# Reading a minibinder's interface with a YbiH C-terminal domain protein

The starting design is an 89-residue minibinder that lays its second and third helices against a mostly helical target, a transcription regulator YbiH C-terminal domain-containing protein from Planctomycetales. All structures and effects on binding here come from computation, not laboratory measurement.

Target sequence: MDELQRWRMGFSIVGQVLFYYVNQPIVRLLIGPEAYEQLTVDILADHVTRFSLAAIGYSPPLLSAPEHLDAGEGAP

Starting binder: SSKPVFKEFVKRILDVLIEAEKNNSSIAELLLKIVKAFMEFLEEGREDGTLTDELLYKMIIAFLKVLFSILNGDDPKEIIEEFKEEYDN

Backbone model:
């Protein structure tokens, strides 16, 4: 990963964090207060971290396209 | 009047770095704890009404500095020393 890519990754992480900070009333309105209460700091931090690690190839993708298809991943 | 929210953020970051150096923690563990600390302090500052634009910018810069040091693979001892010199004296 080159230097400019590291900057963009850092900005992406900060951007996700700031989105929740700046837009809490809007997020609460969009998903409802009950769902919003479930978006704890622990859950959001875990999501942002997993998203970032997957983006740089340190972990597998969060959403696996063939998982719900069962085409090659099901038990034989 | 200002509260030492930034100083508390700095200390939380230092505690994470010191623990990681001691335990040989993974990049994933470090990143999670740093992101969590940032989100927690943003939430606290908004609830208190104490988070000024200037304080927010300071937290972002400190967060990015630590993040880039971790991604560079810098020695945790070096990161700790530089962070202390700049923010904790």
């Amino acid at each position: 990963m080159d230097e400019l890519q590291r900057w963009r990754m850092g900005f992406s992480i900060v951007g996700q964090v700031l989105f929740y900070y700046v837009n809490q009333p809007i997020v609460r309105l969009l998903i409802g207060p009950e769902a919003y209460e479930q978006l704890t700091v622990d859950i959001l931090a875990d999501h942002v971290t997993r998203f970032s690690l997957a983006a740089i190839g340190y972990s597998p993708p969060l959403l696996s396209a063939p998982e719900h298809l069962d085409a090659g991943e099901g038990a034989p | 009047s200002s509260k030492p929210v930034f100083k508390e953020f700095v200390k939380r970051i230092l505690d994470v770095l010191i623990e990681a150096e001691k335990n040989n923690s993974s990049i994933a563990e470090l990143l999670l704890k740093i992101v969590k600390a940032f989100m927690e302090f943003l939430e606290e500052g908004r609830e208190d009404g104490t988070l000024t634009d200037e304080l927010l910018y300071k937290m972002i810069i400190a967060f990015l500095k630590v993040l880039f040091s971790i991604l560079n693979g810098d020695d945790p001892k070096e990161i700790i020393e530089e962070f202390k010199e700049e923010y904790d004296n």

On the binder's helix 2, L31, V35, F38 and M39 cover nonpolar target residues including L53, V48 and V17. Binder K36 forms a salt bridge with target D42, and binder R46 hydrogen-bonds to target Q24. Helix 3 runs along the target from R6 to L18.

Each candidate makes replacements in the binder and is compared with the template, the best design so far.

## E43V, R46K, L51W and N72E

If E43V, R46K, L51W and N72E are introduced, predicted binding stays about the same. K46 trades arginine's hydrogen bond to target Q24 for one to the backbone of target Y21, which V43 and W51 only graze. E72 turns a hydrogen bond with target R6 into a salt bridge. Gains and losses may cancel, and the template stands.

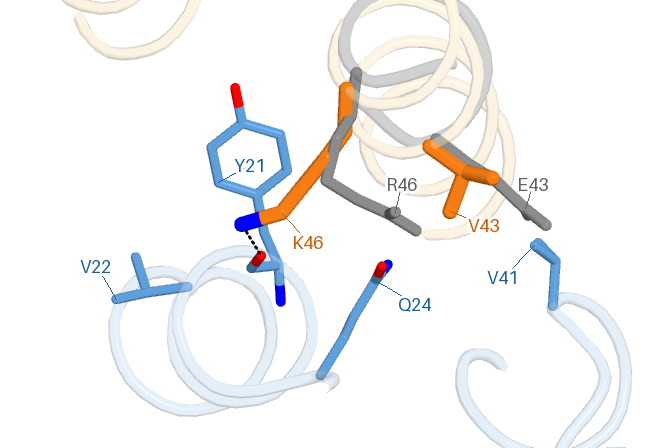
R46K and E43V near target Y21, Q24 and V41, with old side chains gray, new ones orange and target residues blue. Dashes in these pictures mark polar contacts in a single prediction; the discussion ignores those that don't recur across predictions.

## K36M and E43L

With K36M and E43L installed, the binder is predicted to be inferior, and both are dropped. The model cannot place it reliably. E43 has no steady contact to lose, whereas methionine cannot keep K36's salt bridge to target D42, making position 36 the likelier cause.

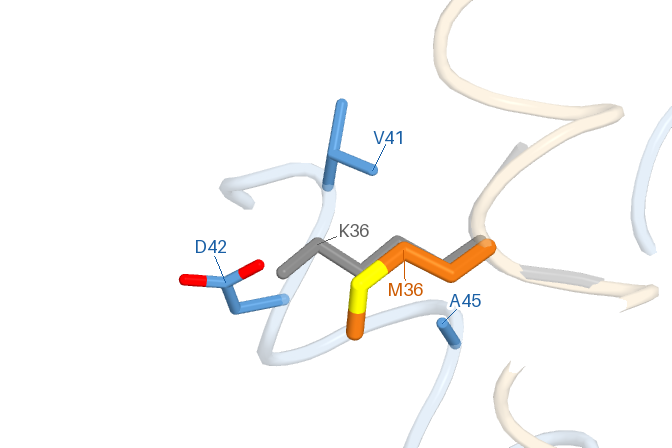
K36M beside target V41, D42 and A45.

## E40Q

E40Q is expected to improve binding. E40 rests on target V41, close to the like charge of target D42. Glutamine only brushes both, so the benefit plausibly comes from removing repulsion. Binder A28 also gains contact with target L53. E40Q joins the template.

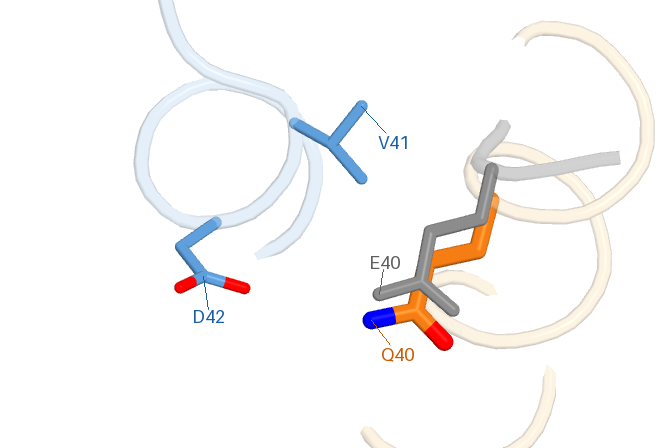
E40Q beside target V41 and D42.

## V35H and N72E

The forecast for V35H with N72E is a setback, so neither is kept. H35 retains target V48 but exchanges target A45 for I13, while E72 again pairs with target R6. A polar ring may suit this nonpolar patch poorly, though the pairing leaves the cause uncertain.

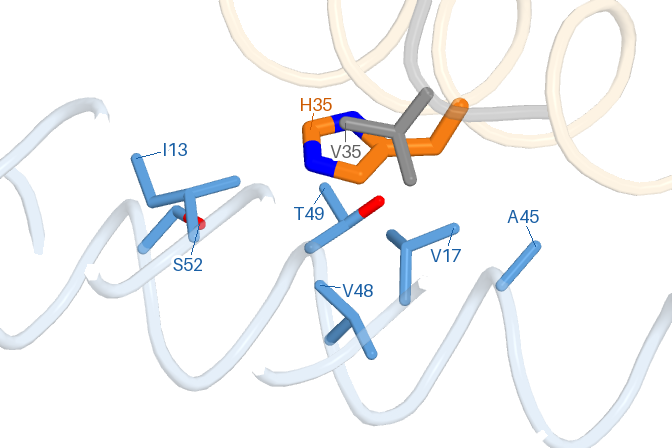
V35H among target I13, A45 and V48.

## L42V, R46Y, L67S and L71V

With L42V, R46Y, L67S and L71V, engagement with the target likely fades sharply, and no dependable complex emerges. The set shortens three leucines that cover target Y21, I13 and M9, and removes arginine's hydrogen bonds. Any of these could matter, and all are discarded.

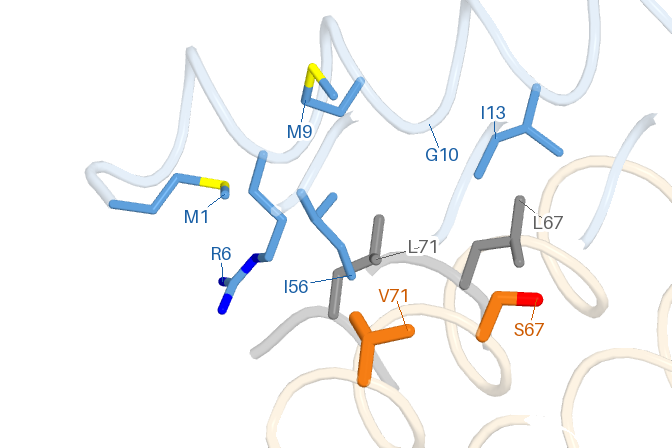
L71V and L67S near target R6, M9 and I13.

## K36L

Benchmarked against the template, K36L ranks far lower for predicted binding and is dropped. The binder finds no trustworthy placement. Leucine might cover target A45 as lysine does, but it cannot pair with target D42. Together with K36M, this isolated replacement suggests that the salt bridge is important.

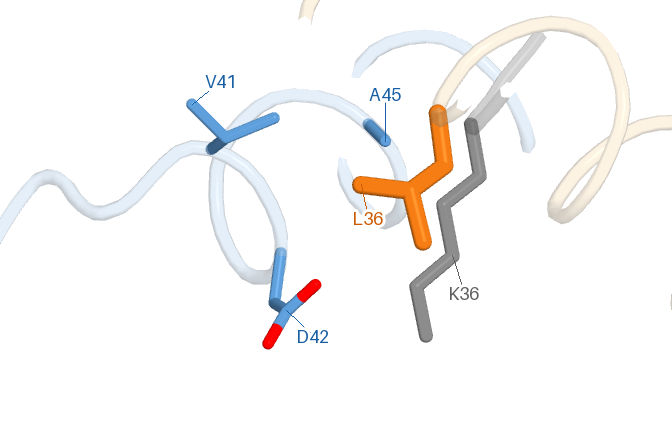
K36L beside target V41, D42 and A45.

## L64F and F68V

If L64F and F68V are introduced, modelled binding improves. F64 keeps leucine's contacts with target G10, F11 and V14 and adds W7. The smaller V68 gives up target E3 and R6 but holds W7. Redistributing bulk along helix 3 may improve the fit, and the pair enters the template together.

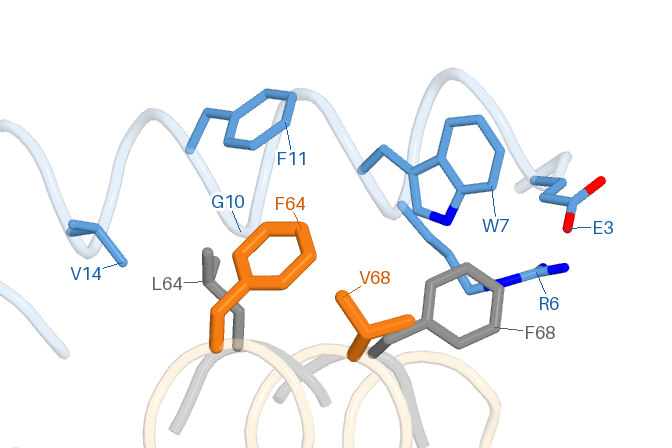
L64F and F68V along target W7, G10, F11 and V14.

## I27V and L71E

With I27V and L71E installed, the binder is predicted to be far inferior, and the template is unchanged. V27 preserves the contact with target Y58. E71 stays against target R6 and M9, loses M1 and hydrogen-bonds to the G10 backbone. The cost of burying a charge probably outweighs that bond.

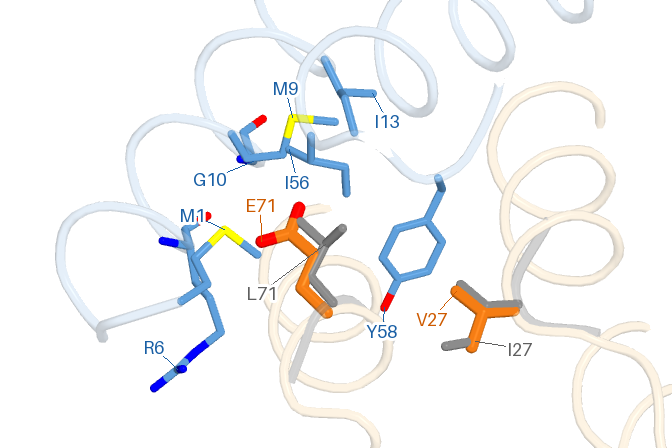
L71E and I27V with target R6, M9, G10 and Y58.

## I27A, L42Q, E43N and N89Q

Together, I27A, L42Q, E43N and N89Q are expected to weaken binding, and are set aside. Positions 27, 42 and 43 keep their target partners, Y58, Y21 and V41, and position 89 still has none. The contacts offer no explanation, although glutamine may cover the Y21 ring less favorably than leucine.

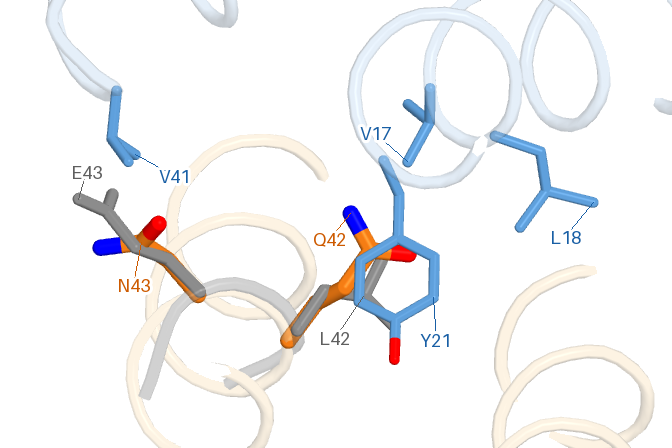
L42Q and E43N near target Y21 and V41.

## L32H, E43N, F63V and F64L

In summary, L32H, E43N, F63V and F64L bring a predicted improvement, and all pass into the template. H32 adds target D46 to the existing A45 and T49 contacts. N43 only skims target V41 but removes a negative charge near the acidic target D42. V63 largely withdraws from target I13 and V14, and the restored L64 releases W7, while binder F38 and I60 gain contact with V14. Smaller side chains may let their neighbors settle closer, but no single replacement can take the credit.

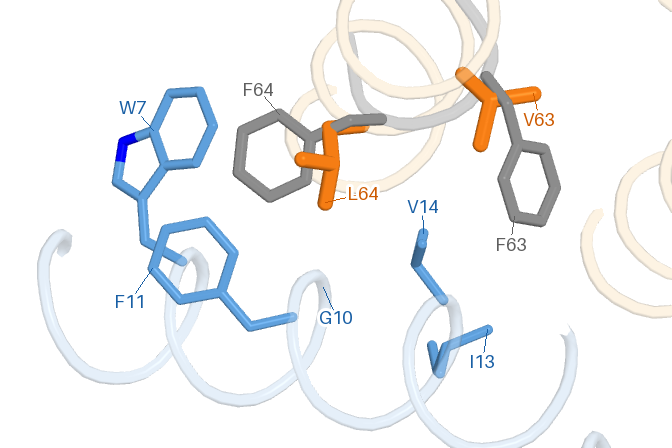
F64L and F63V along target W7, I13 and V14.

## V68I

The V68I variant's engagement with the target likely remains steady. Isoleucine meets target R6 and W7 just as valine does, so its extra carbon seems to add little. Valine stays.

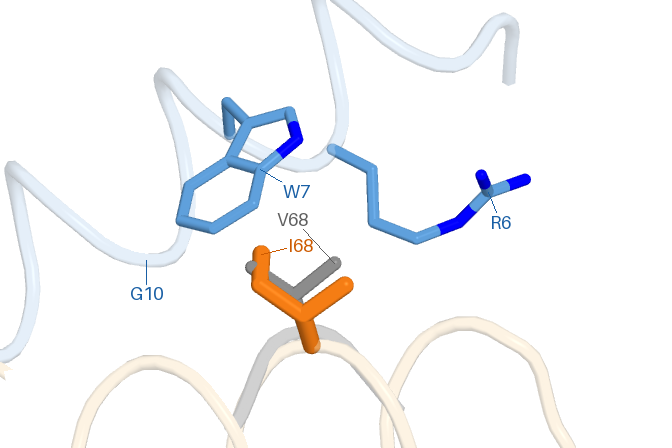
V68I beside target R6 and W7.

## R46H

Measured against the template in the model, R46H ranks lower for binding, so arginine remains. R46 lies along target Y21 and hydrogen-bonds to Q24, whereas the shorter histidine scarcely reaches Q24. Reach seems to matter, which fits the earlier tolerance of a set containing lysine.

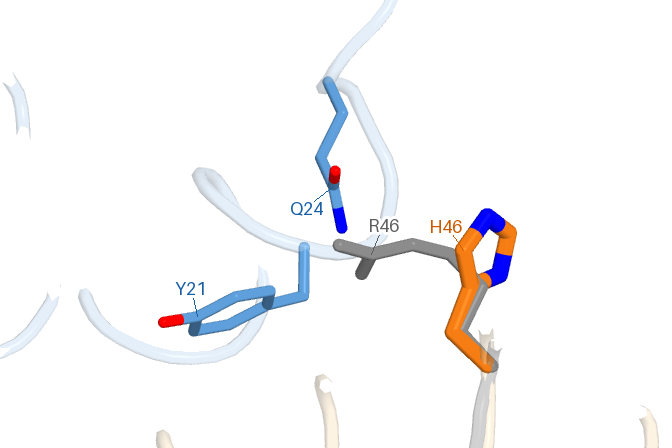
R46H near target Y21 and Q24.

## L71K

If L71K is introduced, predicted binding weakens greatly, and leucine is retained. Lysine loses target M9 and keeps only the like-charged R6, while binder A28 and K36 lose contacts elsewhere. Candidates with either charge here, or the shorter valine, all fare badly, suggesting a need for leucine's nonpolar bulk.

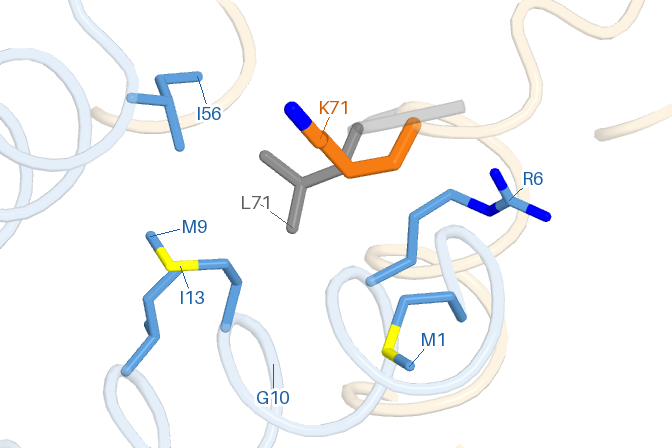
L71K near target R6 and M9.

## V35I and V68P

With V35I and V68P installed, the binder is predicted to be equivalent, and neither is adopted. I35 adds target I13 and T49 to A45 and V48, and P68 still meets target R6 and W7. Lost contacts at binder A28, K36 and L71, or proline's strain on the helix, may offset the gain.

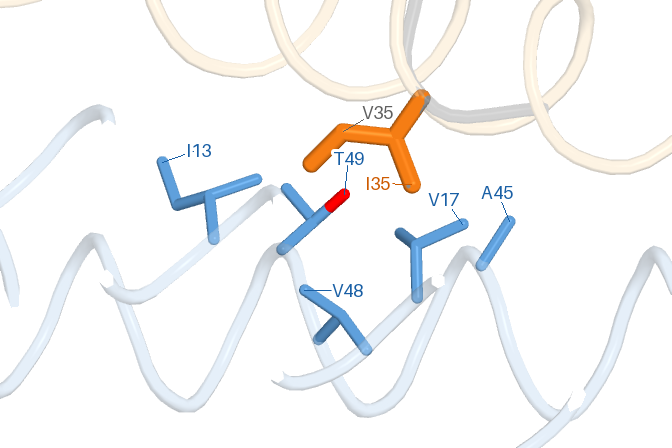
V35I among target I13, A45, V48 and T49.

## F38Y

F38Y is expected to leave binding as is, so the template keeps phenylalanine. Either ring covers target V14 and V17, and the added hydroxyl gains no evident hydrogen bond to the target.

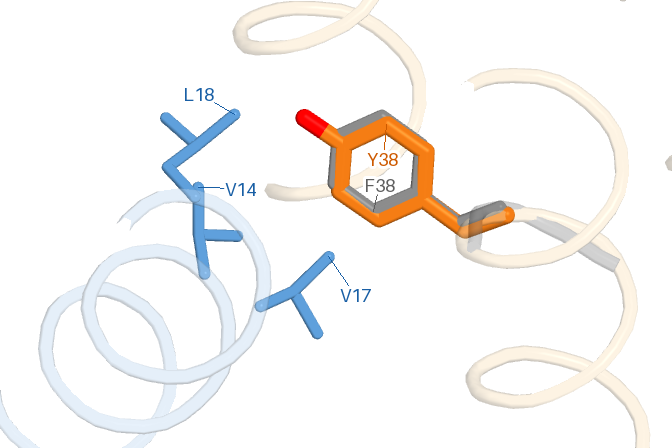
F38Y against target V14 and V17.

## I27A, A28P, H32N and V35I

The forecast for I27A, A28P, H32N and V35I is a neutral change, and the template holds. A27 leaves target Y58 as P28 picks it up. N32 loses target A45 but hydrogen-bonds to D46 and T49, and I35 again broadens its contacts. Losses at binder L31, V68 and L71 may balance these additions.

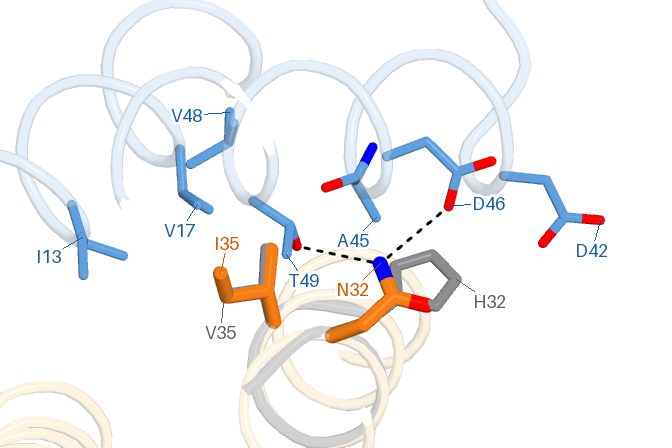
V35I and H32N near target I13, D46, V48 and T49.

## F38R and V63F

With F38R and V63F, engagement with the target likely fades steeply, and both are rejected. R38 abandons target V14 and hardly meets V17, while F63 regains target I13 and V14. Earlier templates accommodate F63, so a charge on this hydrophobic surface is the stronger suspect.

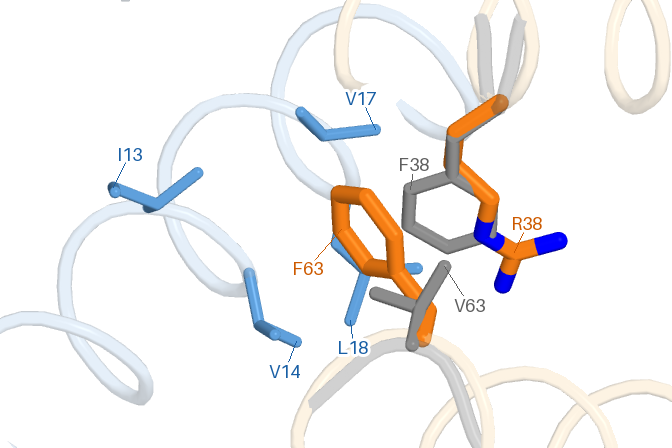
F38R and V63F near target I13, V14 and V17.

## S26A, A28R, L42A and I60L

Benchmarked against the template, the candidate with S26A, A28R, L42A and I60L ranks far lower for predicted binding and is dropped. Its position on the target is unresolved. S26 has no steady partner, but the others alter nonpolar contacts with target L53, Y21, V14 and L18. Their effects cannot be separated.

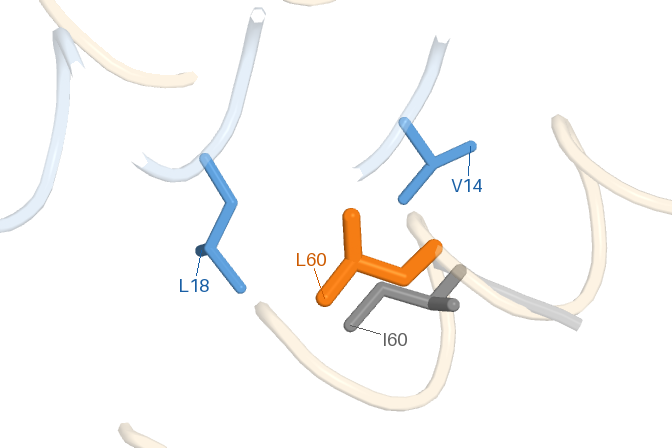
I60L near target V14 and L18.

## V35W and I60M

If V35W and I60M are introduced, modelled binding weakens greatly, leaving no credible docked arrangement, and neither is kept. Tryptophan probably overfills valine's space against target A45 and V48. Methionine may also fit target V14 and L18 less well than the branched isoleucine.

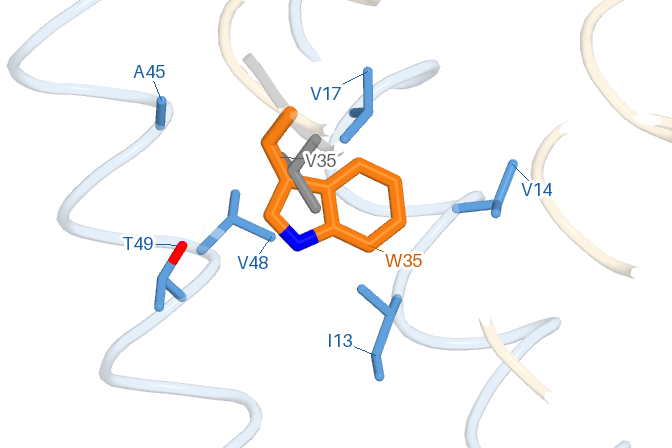
V35W among target I13, A45 and V48.

## The resulting design

The best design overall carries L32H, E40Q, E43N, F63V and F68V, with position 64 back at leucine. It ranks far above the start for predicted binding, and its interface is modelled with confidence.

Final binder: SSKPVFKEFVKRILDVLIEAEKNNSSIAELLHKIVKAFMQFLNEGREDGTLTDELLYKMIIAVLKVLVSILNGDDPKEIIEEFKEEYDN

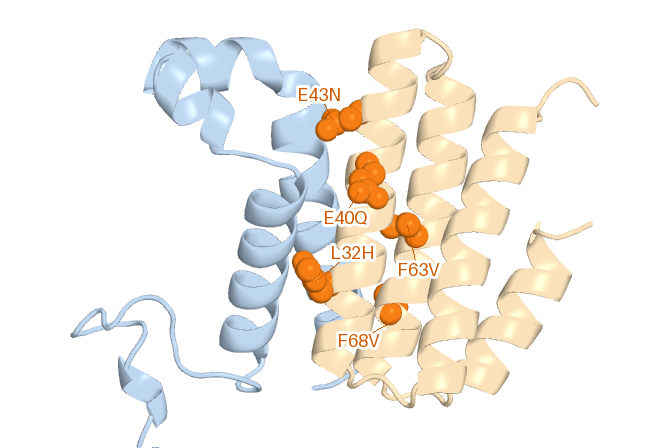
The final complex, with the target pale blue, the binder pale orange and side chains that differ from the start as orange spheres.

## What this target wants

The predictions favor a nonpolar core with polar anchors at its edges. The clearest evidence supports binder K36 opposite target D42, L71 against target R6 and M9, and a long hydrogen-bond donor at binder position 46 reaching target Y21 or Q24. Near target D42, neutral glutamine at binder position 40 is preferred to glutamate.

In the core, the predictions favor valine or isoleucine at binder position 35 over target A45 and V48, and an aromatic ring at 38 over target V14 and V17. Binder L42, I60 and L67 appear worth keeping, though they change only alongside other residues. Binder position 32 accepts polar side chains near target D46, and modest nonpolar ones suffice at 63, 64 and 68.

The predictions disfavor a nonpolar replacement for binder K36, a charge at 71 and histidine at 46, and less certainly a charge at 38 or a large ring at 35.